The starting design was a 75-residue minibinder that laid two helices and their connecting loop against a mostly helical face of an archaeal GTP-dependent dephospho-CoA kinase. Every structure and effect described here was predicted, and none was measured.

Target sequence: MKDLKVTKELRPLLKKPFGKVFKGEGTEPAESIKENLKGEKVIVVGDVTLKNILAVGIKPSLAIIDLKTKREITQEPAFNEKTINAKNPSGMITEELWDKIHEGMEAPGSLIVVDGEEDLAVLPCILEADWDSIVLYGQPNEGIVMVRVTEEKKFDAGTIIKMIMDQDKWKPKTEEK

Starting binder sequence: QRRRLRRLRRFIDRIEDLFDEDDPDGFFDKRFRRILRKLLTRILDRLESADDDDTGVDRIKKRVTKLLDRLDSLR

This is the structural model for those sequences.
């Protein structure tokens, strides 16, 4: 697999939530999510979402945040037993990030610190997670999206990955020599 | 039940389309083959666990088995 580059034309595909949106202010969405959990493995993408779930006592098996947030943390998160670094330039899903997500799935209590942008990690998280895992990520101005990893969700994520891979085939070439 | 079966058929249709497309960029590398195999195996297990004697379920089972065989024939 090679590094994947997501163009401006394809980023709107990621704005549709992959799962149920839990709305509210402050910790309210995380509190509602906690009531819906029954011991599933939890994966979280994004620093605000991580902060909110930790505040209500949800302990993720894997969390993915950016490097800027890591530098601003004064205390080690209680769930974190292993820190993994990955480079992922803006607008990309790098092979490195994807491989480190797979590694983190195998090591509960992992924190991936991304040098770059981490929001696109939701796609590899859905594809790599064990069946019925819960992937949590923030939806700007709406709350927290909760994705239960099912056959349909893995296929939906894979379809988007396929579209990203195909984008070079759809870009106009110079029509004149 | 009926609605779920229709979604599953569309899902299988889309997977079959992936196999029929040209793959010059190596979409079916070892990572994606592993992910797809886990997905197809899960679907087949769910279908085999269904006690319903439904010809539509049997047809989908055969299609999924074919896809797994095709996936195993890749390097």
């Amino acid at each position: 697999m090679k590094d994947l580059k997501v163009t401006k034309e394809l980023r709107p595909l990621l704005k549709k939530p992959f799962g149920k949106v839990f709305k509210g202010e402050g910790t309210e969405p995380a509190e509602s999510i906690k009531e819906n959990l029954k011991g599933e493995k939890v994966i979280v993408v994004g620093d605000v979402t991580l902060k909110n779930i930790l505040a209500v006592g949800i302990k993720p098996s894997l969390a993915i945040i950016d490097l800027k947030t890591k530098r601003e943390i004064t205390q080690e998160p209680a769930f974190n037993e292993k820190t993994i670094n990955a480079k992922n330039p803006s607008g990309m899903i790098t092979e490195e990030l994807w491989d480190k997500i797979h590694e983190g799935m195998e090591a509960p209590g992992s924190l991936i610190v991304v040098d770059g942008e981490e929001d696109l990690a939701v796609l590899p998280c859905i594809l790599e997670a064990d069946w019925d895992s819960i992937v949590l990520y923030g939806q700007p101005n709406e709350g927290i999206v909760m994705v239960r990893v099912t056959e349909e969700k893995k296929f939906d994520a894979g379809t988007i990955i396929k579209m990203i891979m195909d984008q070079d085939k759809w870009k106009p070439k110079t029509e004149e020599k | 039940q009926r609605r779920r079966l229709r979604r599953l058929r569309r899902f299988i249709d889309r997977i079959e389309d992936l196999f029929d497309e040209d793959d010059p960029d190596g979409f079916f590398d070892k990572r994606f083959r592993r992910i797809l195999r886990k997905l197809l195996t899960r679907i087949l297990d769910r279908l085999e666990s269904a006690d319903d004697d439904d010809t539509g379920v049997d047809r989908i089972k055969k299609r999924v088995t074919k896809l797994l065989d095709r996936l195993d024939s890749l390097r």

On the binder's first helix, Phe11 and Arg14 rested against target Phe155, while Arg7 paired with Glu152. In the loop, Glu21 paired with target Lys162 and Phe27 lay against Met165. The second helix set Phe32, Ile35 and Leu39 against a surface that included target Trp98, Leu127 and Trp131. Around them, Arg31, Arg34, Arg42 and Arg46 formed salt bridges to the target's Asp99, Glu128, Asp132 and Glu151. Throughout, Met1, Lys2 and all residues numbered above 75 belong to the target.

Against the target, F11L/L39K made for a far worse predicted binder. Phe11 had covered Phe155, and Leu39 had met Trp131 and Glu151. The new complex could not be placed reliably, so losing an aromatic ring and burying a charge were only possible explanations.

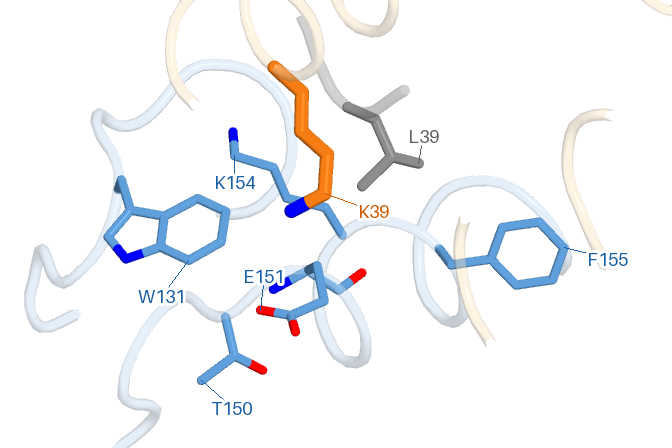
L39K near target Trp131, Glu151 and Phe155, with the old side chain gray, the new one orange and target residues blue. Only one of the repeated predictions is pictured each time, with dashes for its possible hydrogen bonds; the text goes by what most predictions agree on, which may be fewer bonds.

After L8Y/D25R, the predicted affinity was much higher. In the first helix, Leu8 had made no lasting contact, whereas Tyr8 lay against Glu151 and hydrogen-bonded to it. In the loop, Asp25 had grazed Lys2, and the longer Arg25 reached Lys169. Phe11 also gained contact with Glu151 and Glu152. The added reach may have helped at either position. This became the best design so far, and both mutations were carried forward.

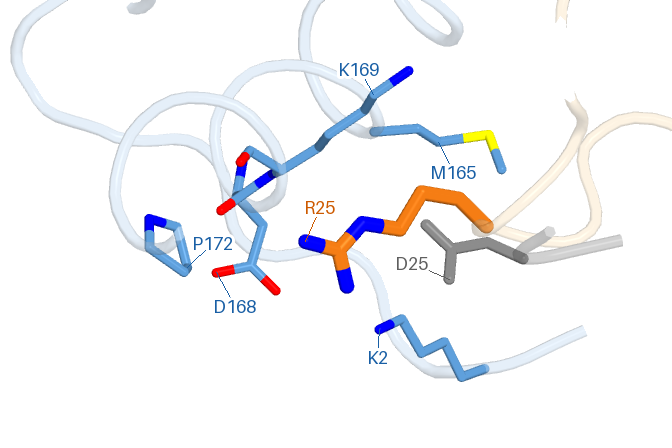
D25R near target Lys2, Met165 and Lys169.

The F27L/K38L/R46I variant's modelled grip was about as tight as before. Leu27 kept Lys162 but lost Met165, position 38 still only brushed Trp131, and Ile46 gave up the salt bridge to Glu151. New contacts from Ile15 to Phe155 and Ile43 to Glu151 may have compensated. The mutations were not kept.

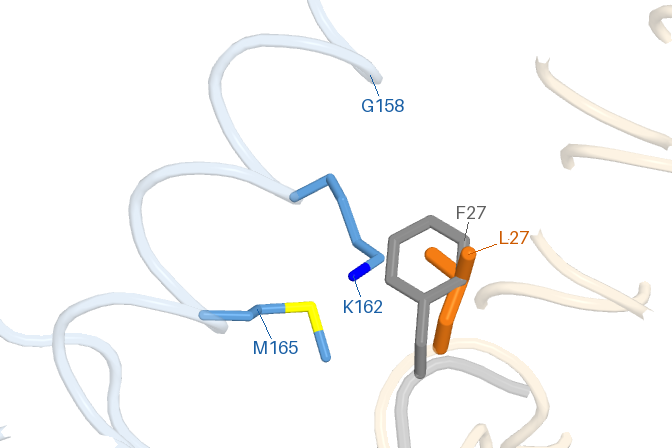
F27L beside target Gly158, Lys162 and Met165.

P24Y/R31G/L39Y made for a far worse binder in the prediction. Pro24 had scarcely reached the target, but glycine removed the side chain that lay on Trp98 and paired with Asp99, and could also have loosened the second helix. Tyrosine added bulk where Leu39 had met Glu151. With no dependable model of the complex, the cause stayed uncertain.

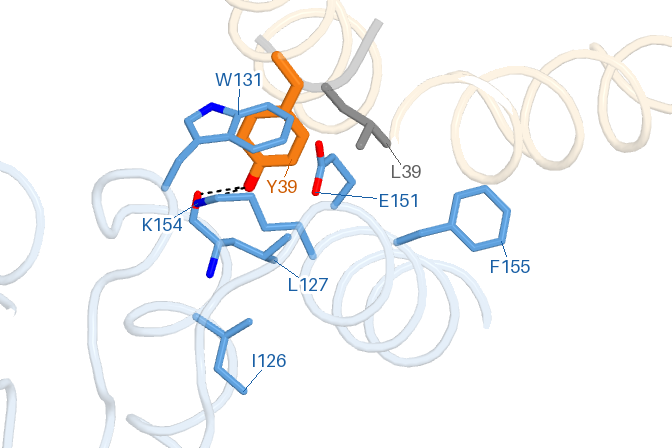
L39Y among target Leu127, Trp131, Glu151 and Phe155.

After R34G/L39I, the computed affinity was much lower. Ile39 broadened its contacts from Glu151 alone to Trp131, Lys154 and Phe155 as well. Gly34, however, lost the salt bridge to Glu128, and Phe32 slipped off Met1 and Trp98. The missing arginine, with a flexible glycine in mid-helix, was the likelier cause.

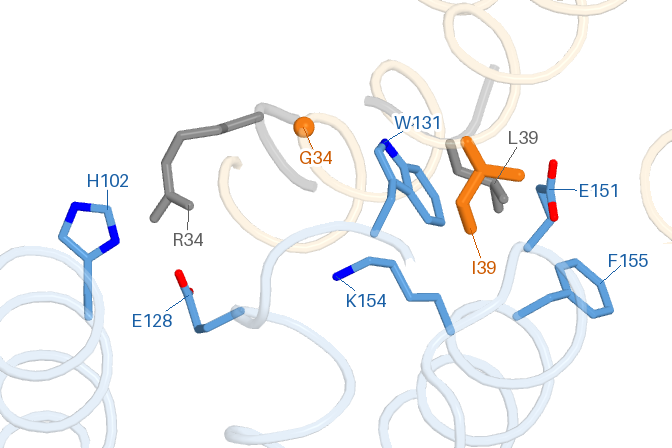
R34G and L39I with target Glu128, Trp131, Lys154 and Phe155.

The L18Q/D29Y/R31L variant's predicted grip was far looser. Gln18 still met Lys162, but Tyr29 lost the aspartate's hydrogen bond to the Met1 backbone. Leu31 stayed on Trp98 with no charge to offer Asp99. The binder shifted and the Glu21 bridge to Lys162 broke, suggesting that these polar links had helped to position it.

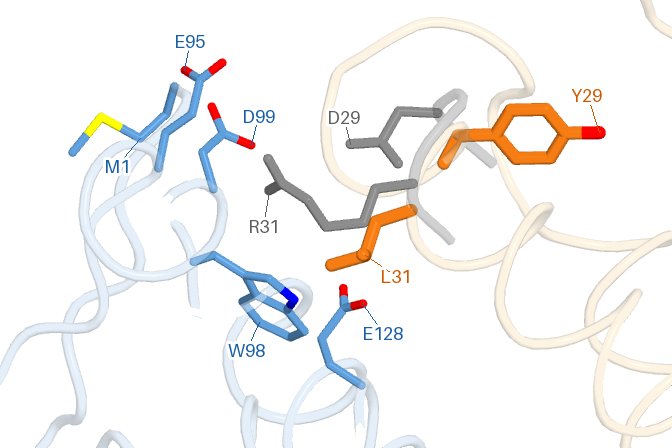
R31L and D29Y near target Met1, Trp98 and Asp99.

R14H/R42K was predicted to make a far worse binder. The shorter His14 no longer reached Phe155. Lys42 still lay against Trp131 and Glu151, but the salt bridges to Asp132 and Glu151 disappeared. Lysine keeps the charge, yet lacks the broad guanidinium group that lets arginine engage two carboxylates at once.

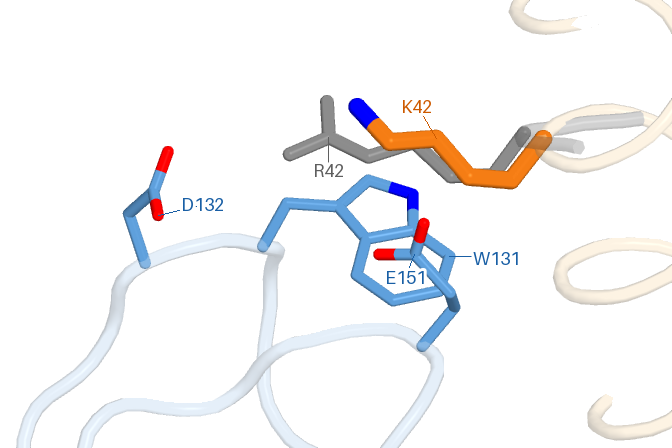
R42K beside target Trp131, Asp132 and Glu151.

After R7Q/R34K, the expected affinity was much lower. Neutral Gln7 only skimmed Glu152, and Lys34 made no stable contact, so the bridges to Glu152 and Glu128 both went. Arginine's reach appeared to matter along with its charge, although the two losses could not be separated.

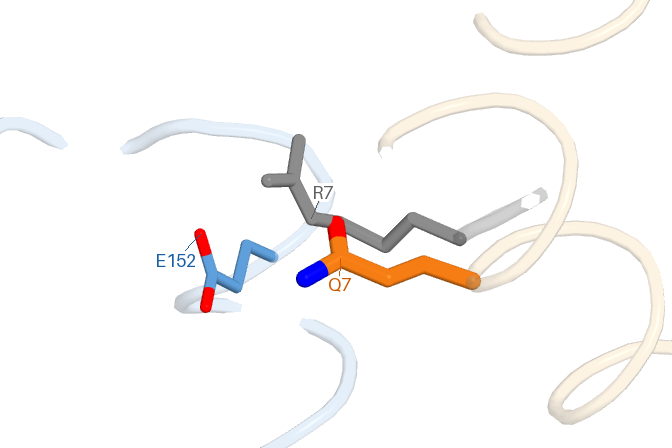
R7Q beside target Glu152.

The R7I/R42N variant's modelled grip was far looser than that of the best design so far. Ile7 still touched Glu152, and Asn42 touched Trp131 and hydrogen-bonded to Glu151, but neither could form a salt bridge. Arg31 also lost its pairing with Asp99. Neutral contacts seemed a poor substitute for charge pairs on this acidic surface.

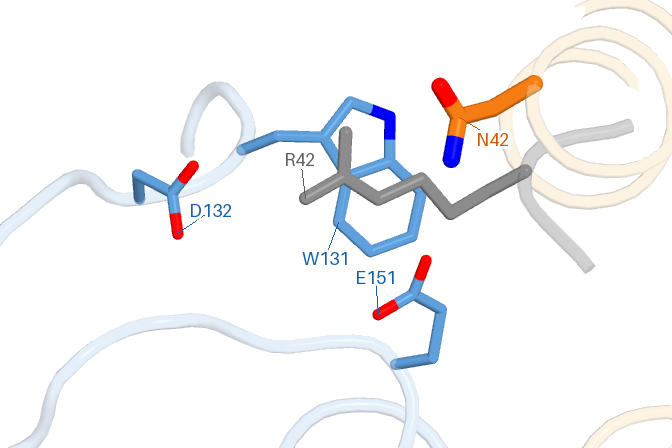
R42N beside target Trp131, Asp132 and Glu151.

D29N/K38Q/L39I made for a better predicted binder. Asn29 gave up the hydrogen bond to Met1, and Gln38, like the lysine before it, stayed at the fringe near Trp131. The branched Ile39 traded Glu151 for Lys154 and Phe155. Ile15 and Leu18 also closed onto Phe155, and Arg14 gained a salt bridge to Asp156. Fuller burial of Phe155 plausibly explained the gain, and the earlier setback with L39I now pointed more strongly to R34G. All three mutations were carried forward in the new best design so far.

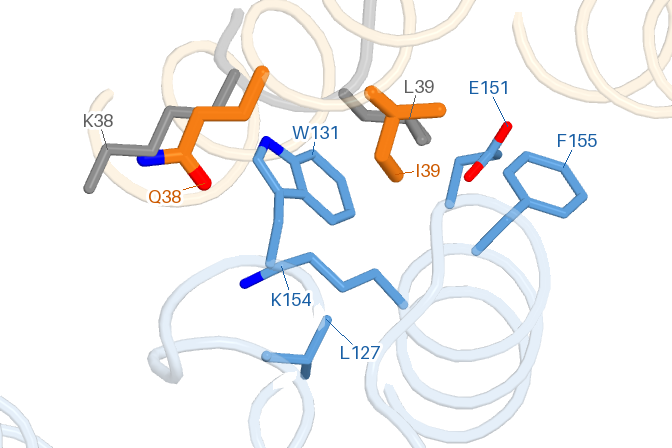
L39I and K38Q near target Trp131, Lys154 and Phe155.

After F11L/F19I, the predicted affinity was much lower. Leu11 kept the same partners, Glu151, Glu152 and Phe155, and position 19 in the first helix had no regular target contact before or after. The loop lost contacts with Gly158, Lys162 and Met165. These changes did not readily explain so large a drop, though the smaller side chains may have weakened the binder's own core.

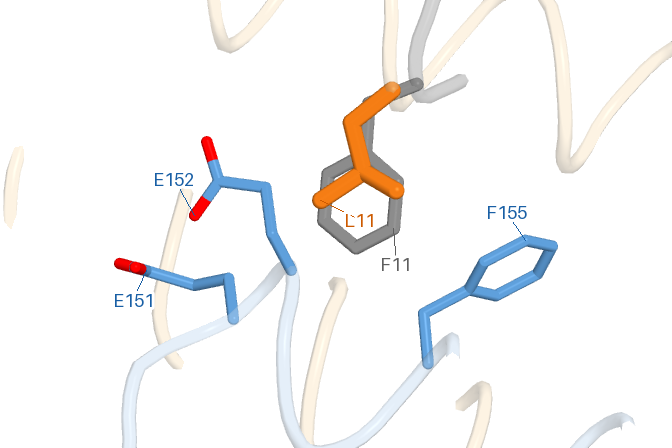
F11L against target Glu151, Glu152 and Phe155.

The E21L/R25D/R34E variant's computed grip was far looser. Glu21 had paired with Lys162, Arg25 had come to lie on Met165, and Arg34 had paired with Glu128. None of their replacements held onto the target, and the binder moved, losing its bridges to Glu152 and Asp156 too. Two charge reversals facing a largely acidic site probably contributed.

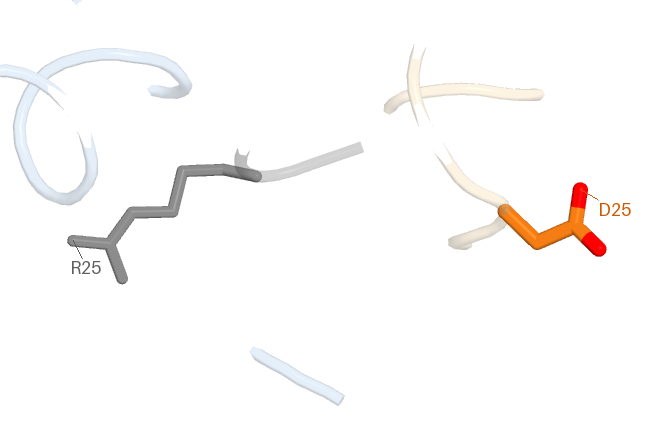
R25D, with the old binder overlaid on the new pose and no target residue near enough to show.

E21K/F32W/I43F made for an essentially unchanged binder in the prediction. Lys21 lost the bridge to Lys162 but also escaped the nearby negative charge of Asp166. The larger Trp32 left Trp98, Leu127 and Ile161 for Phe155 and Gly158, while Phe43 only grazed Glu151, which Ile43 had rested against. Gains and losses may have cancelled, and the mutations were not kept.

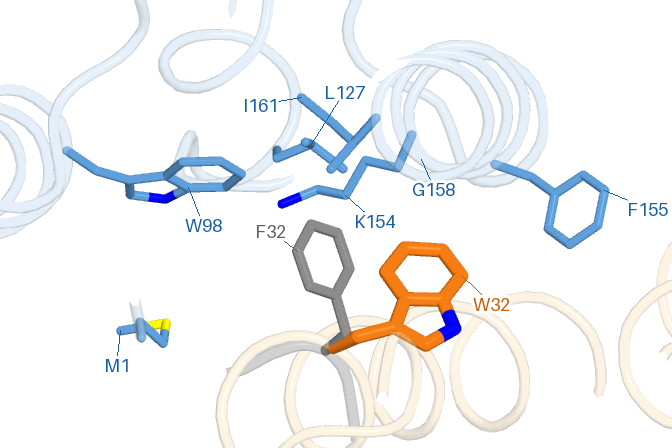
F32W among target Trp98, Leu127, Phe155, Gly158 and Ile161.

After R14K/R31F, the modelled affinity was lower. Lys14 stayed on Phe155 but lost Asp156. Phe31 kept Met1 and Trp98 and spread onto Leu127, Gly158, Ile161 and Met165, at the cost of salt bridges to Asp99 and Glu128. The binder shifted, and the wider hydrophobic contact apparently did not repay the lost charge pairs.

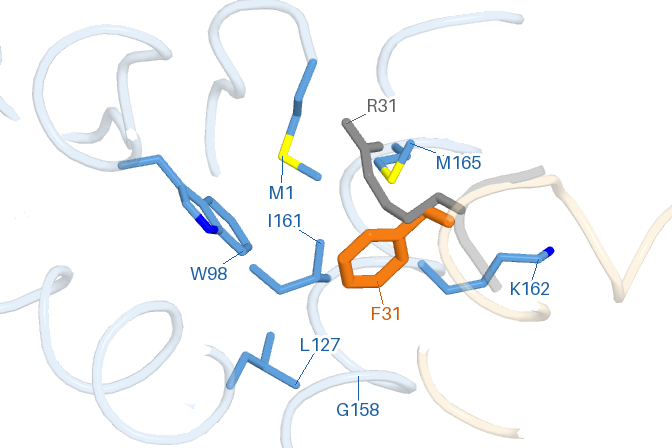
R31F near target Trp98, Leu127, Ile161 and Met165, with the old binder overlaid on the new pose.

The R31F/D45E variant's predicted grip was looser than that of the best design so far. Position 45 in the second helix stayed clear of the target, while Phe31 made the same exchange of salt bridges for hydrophobic contact. The binder shifted again, drawing Ile15 off Phe155 and Leu18 off Lys162. The repetition suggested that Arg31 helped set the binder's orientation.

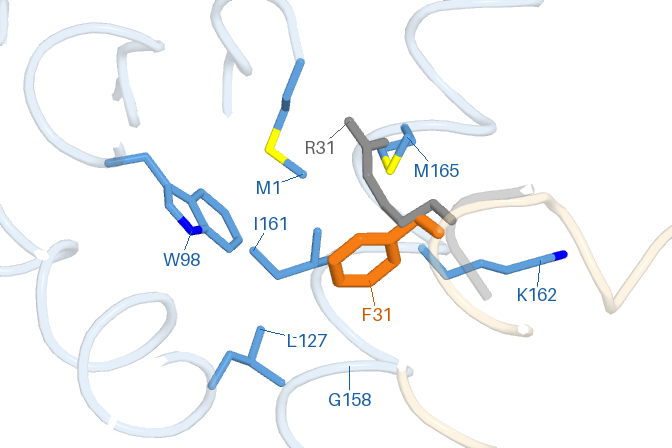
R31F near target Met1, Trp98 and Ile161, with the old binder overlaid on the new pose.

F11L/R46E was expected to make a worse binder. Leu11 again kept its three partners, but Glu46 replaced a salt bridge to Glu151 with a glancing approach between like charges. The binder moved, and Leu18 and Glu21 lost Lys162. Repulsion may have contributed, as may the smaller side chain at position 11, since every design containing F11L had fared worse.

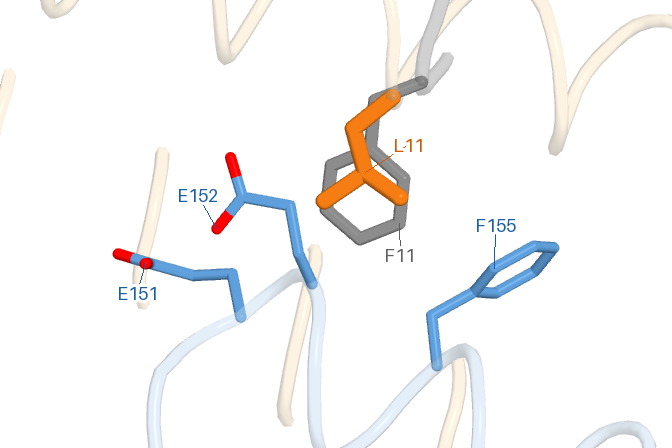
F11L beside target Glu151, Glu152 and Phe155.

After L18V/F27N, the predicted affinity was much lower. The shorter Val18 kept Phe155 but lost Lys162. Polar Asn27 abandoned the patch of Gly158, Lys162 and Met165 that the phenylalanine had covered. Leucine had been tolerated at position 27 in an earlier combination, so this spot seemed to need a hydrophobic side chain, though not necessarily a ring.

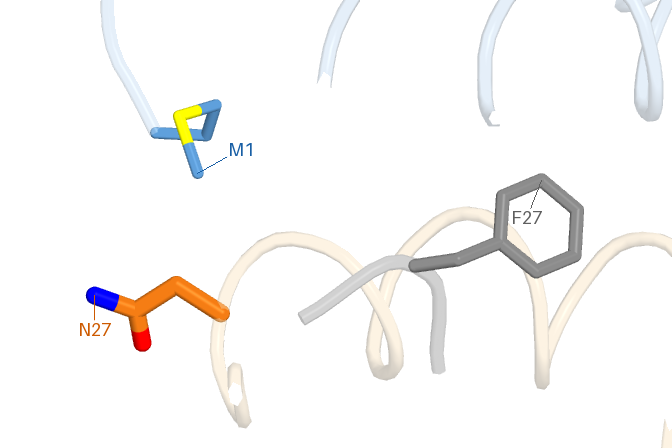
F27N with target Met1, with the old binder overlaid on the new pose.

The best design overall was L8Y/D25R/D29N/K38Q/L39I. It was predicted to bind far better than the starting design, and its interface was modelled with confidence.

Final binder sequence: QRRRLRRYRRFIDRIEDLFDEDDPRGFFNKRFRRILRQILTRILDRLESADDDDTGVDRIKKRVTKLLDRLDSLR

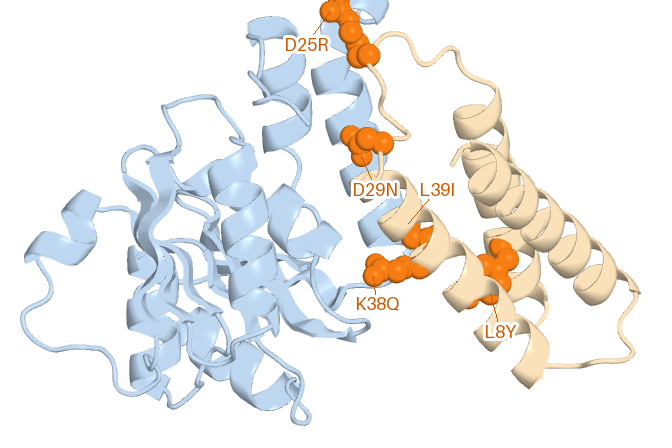
The final complex, with the target pale blue, the binder pale orange and side chains that differ from the start as orange spheres.

For this target, the predictions favored a hydrophobic center ringed by arginines, although mutations always came in groups and individual roles remain inferred. Binder Phe11, Ile15, Leu18 and Ile39 enclosed target Phe155. A large hydrophobic residue suited position 27, against Gly158, Lys162 and Met165, as well as position 32, where phenylalanine met Trp98, Leu127 and Ile161. The better designs also had Tyr8 hydrogen-bonding to Glu151 and Arg25 extending the loop's reach.

Around that center, the predictions favored arginine at 7 for target Glu152, at 14 for Asp156, at 31 for Asp99 and Glu128, at 34 for Glu128, and at 42 for Asp132 and Glu151. Positions 21, 38, 43 and 46 looked more forgiving. The changes to avoid were replacing those five arginines, even with lysine or a hydrophobe that made more contact, putting acids at 25, 34 or 46, placing glycine in the second helix, shrinking Phe11, and making position 27 or 39 polar.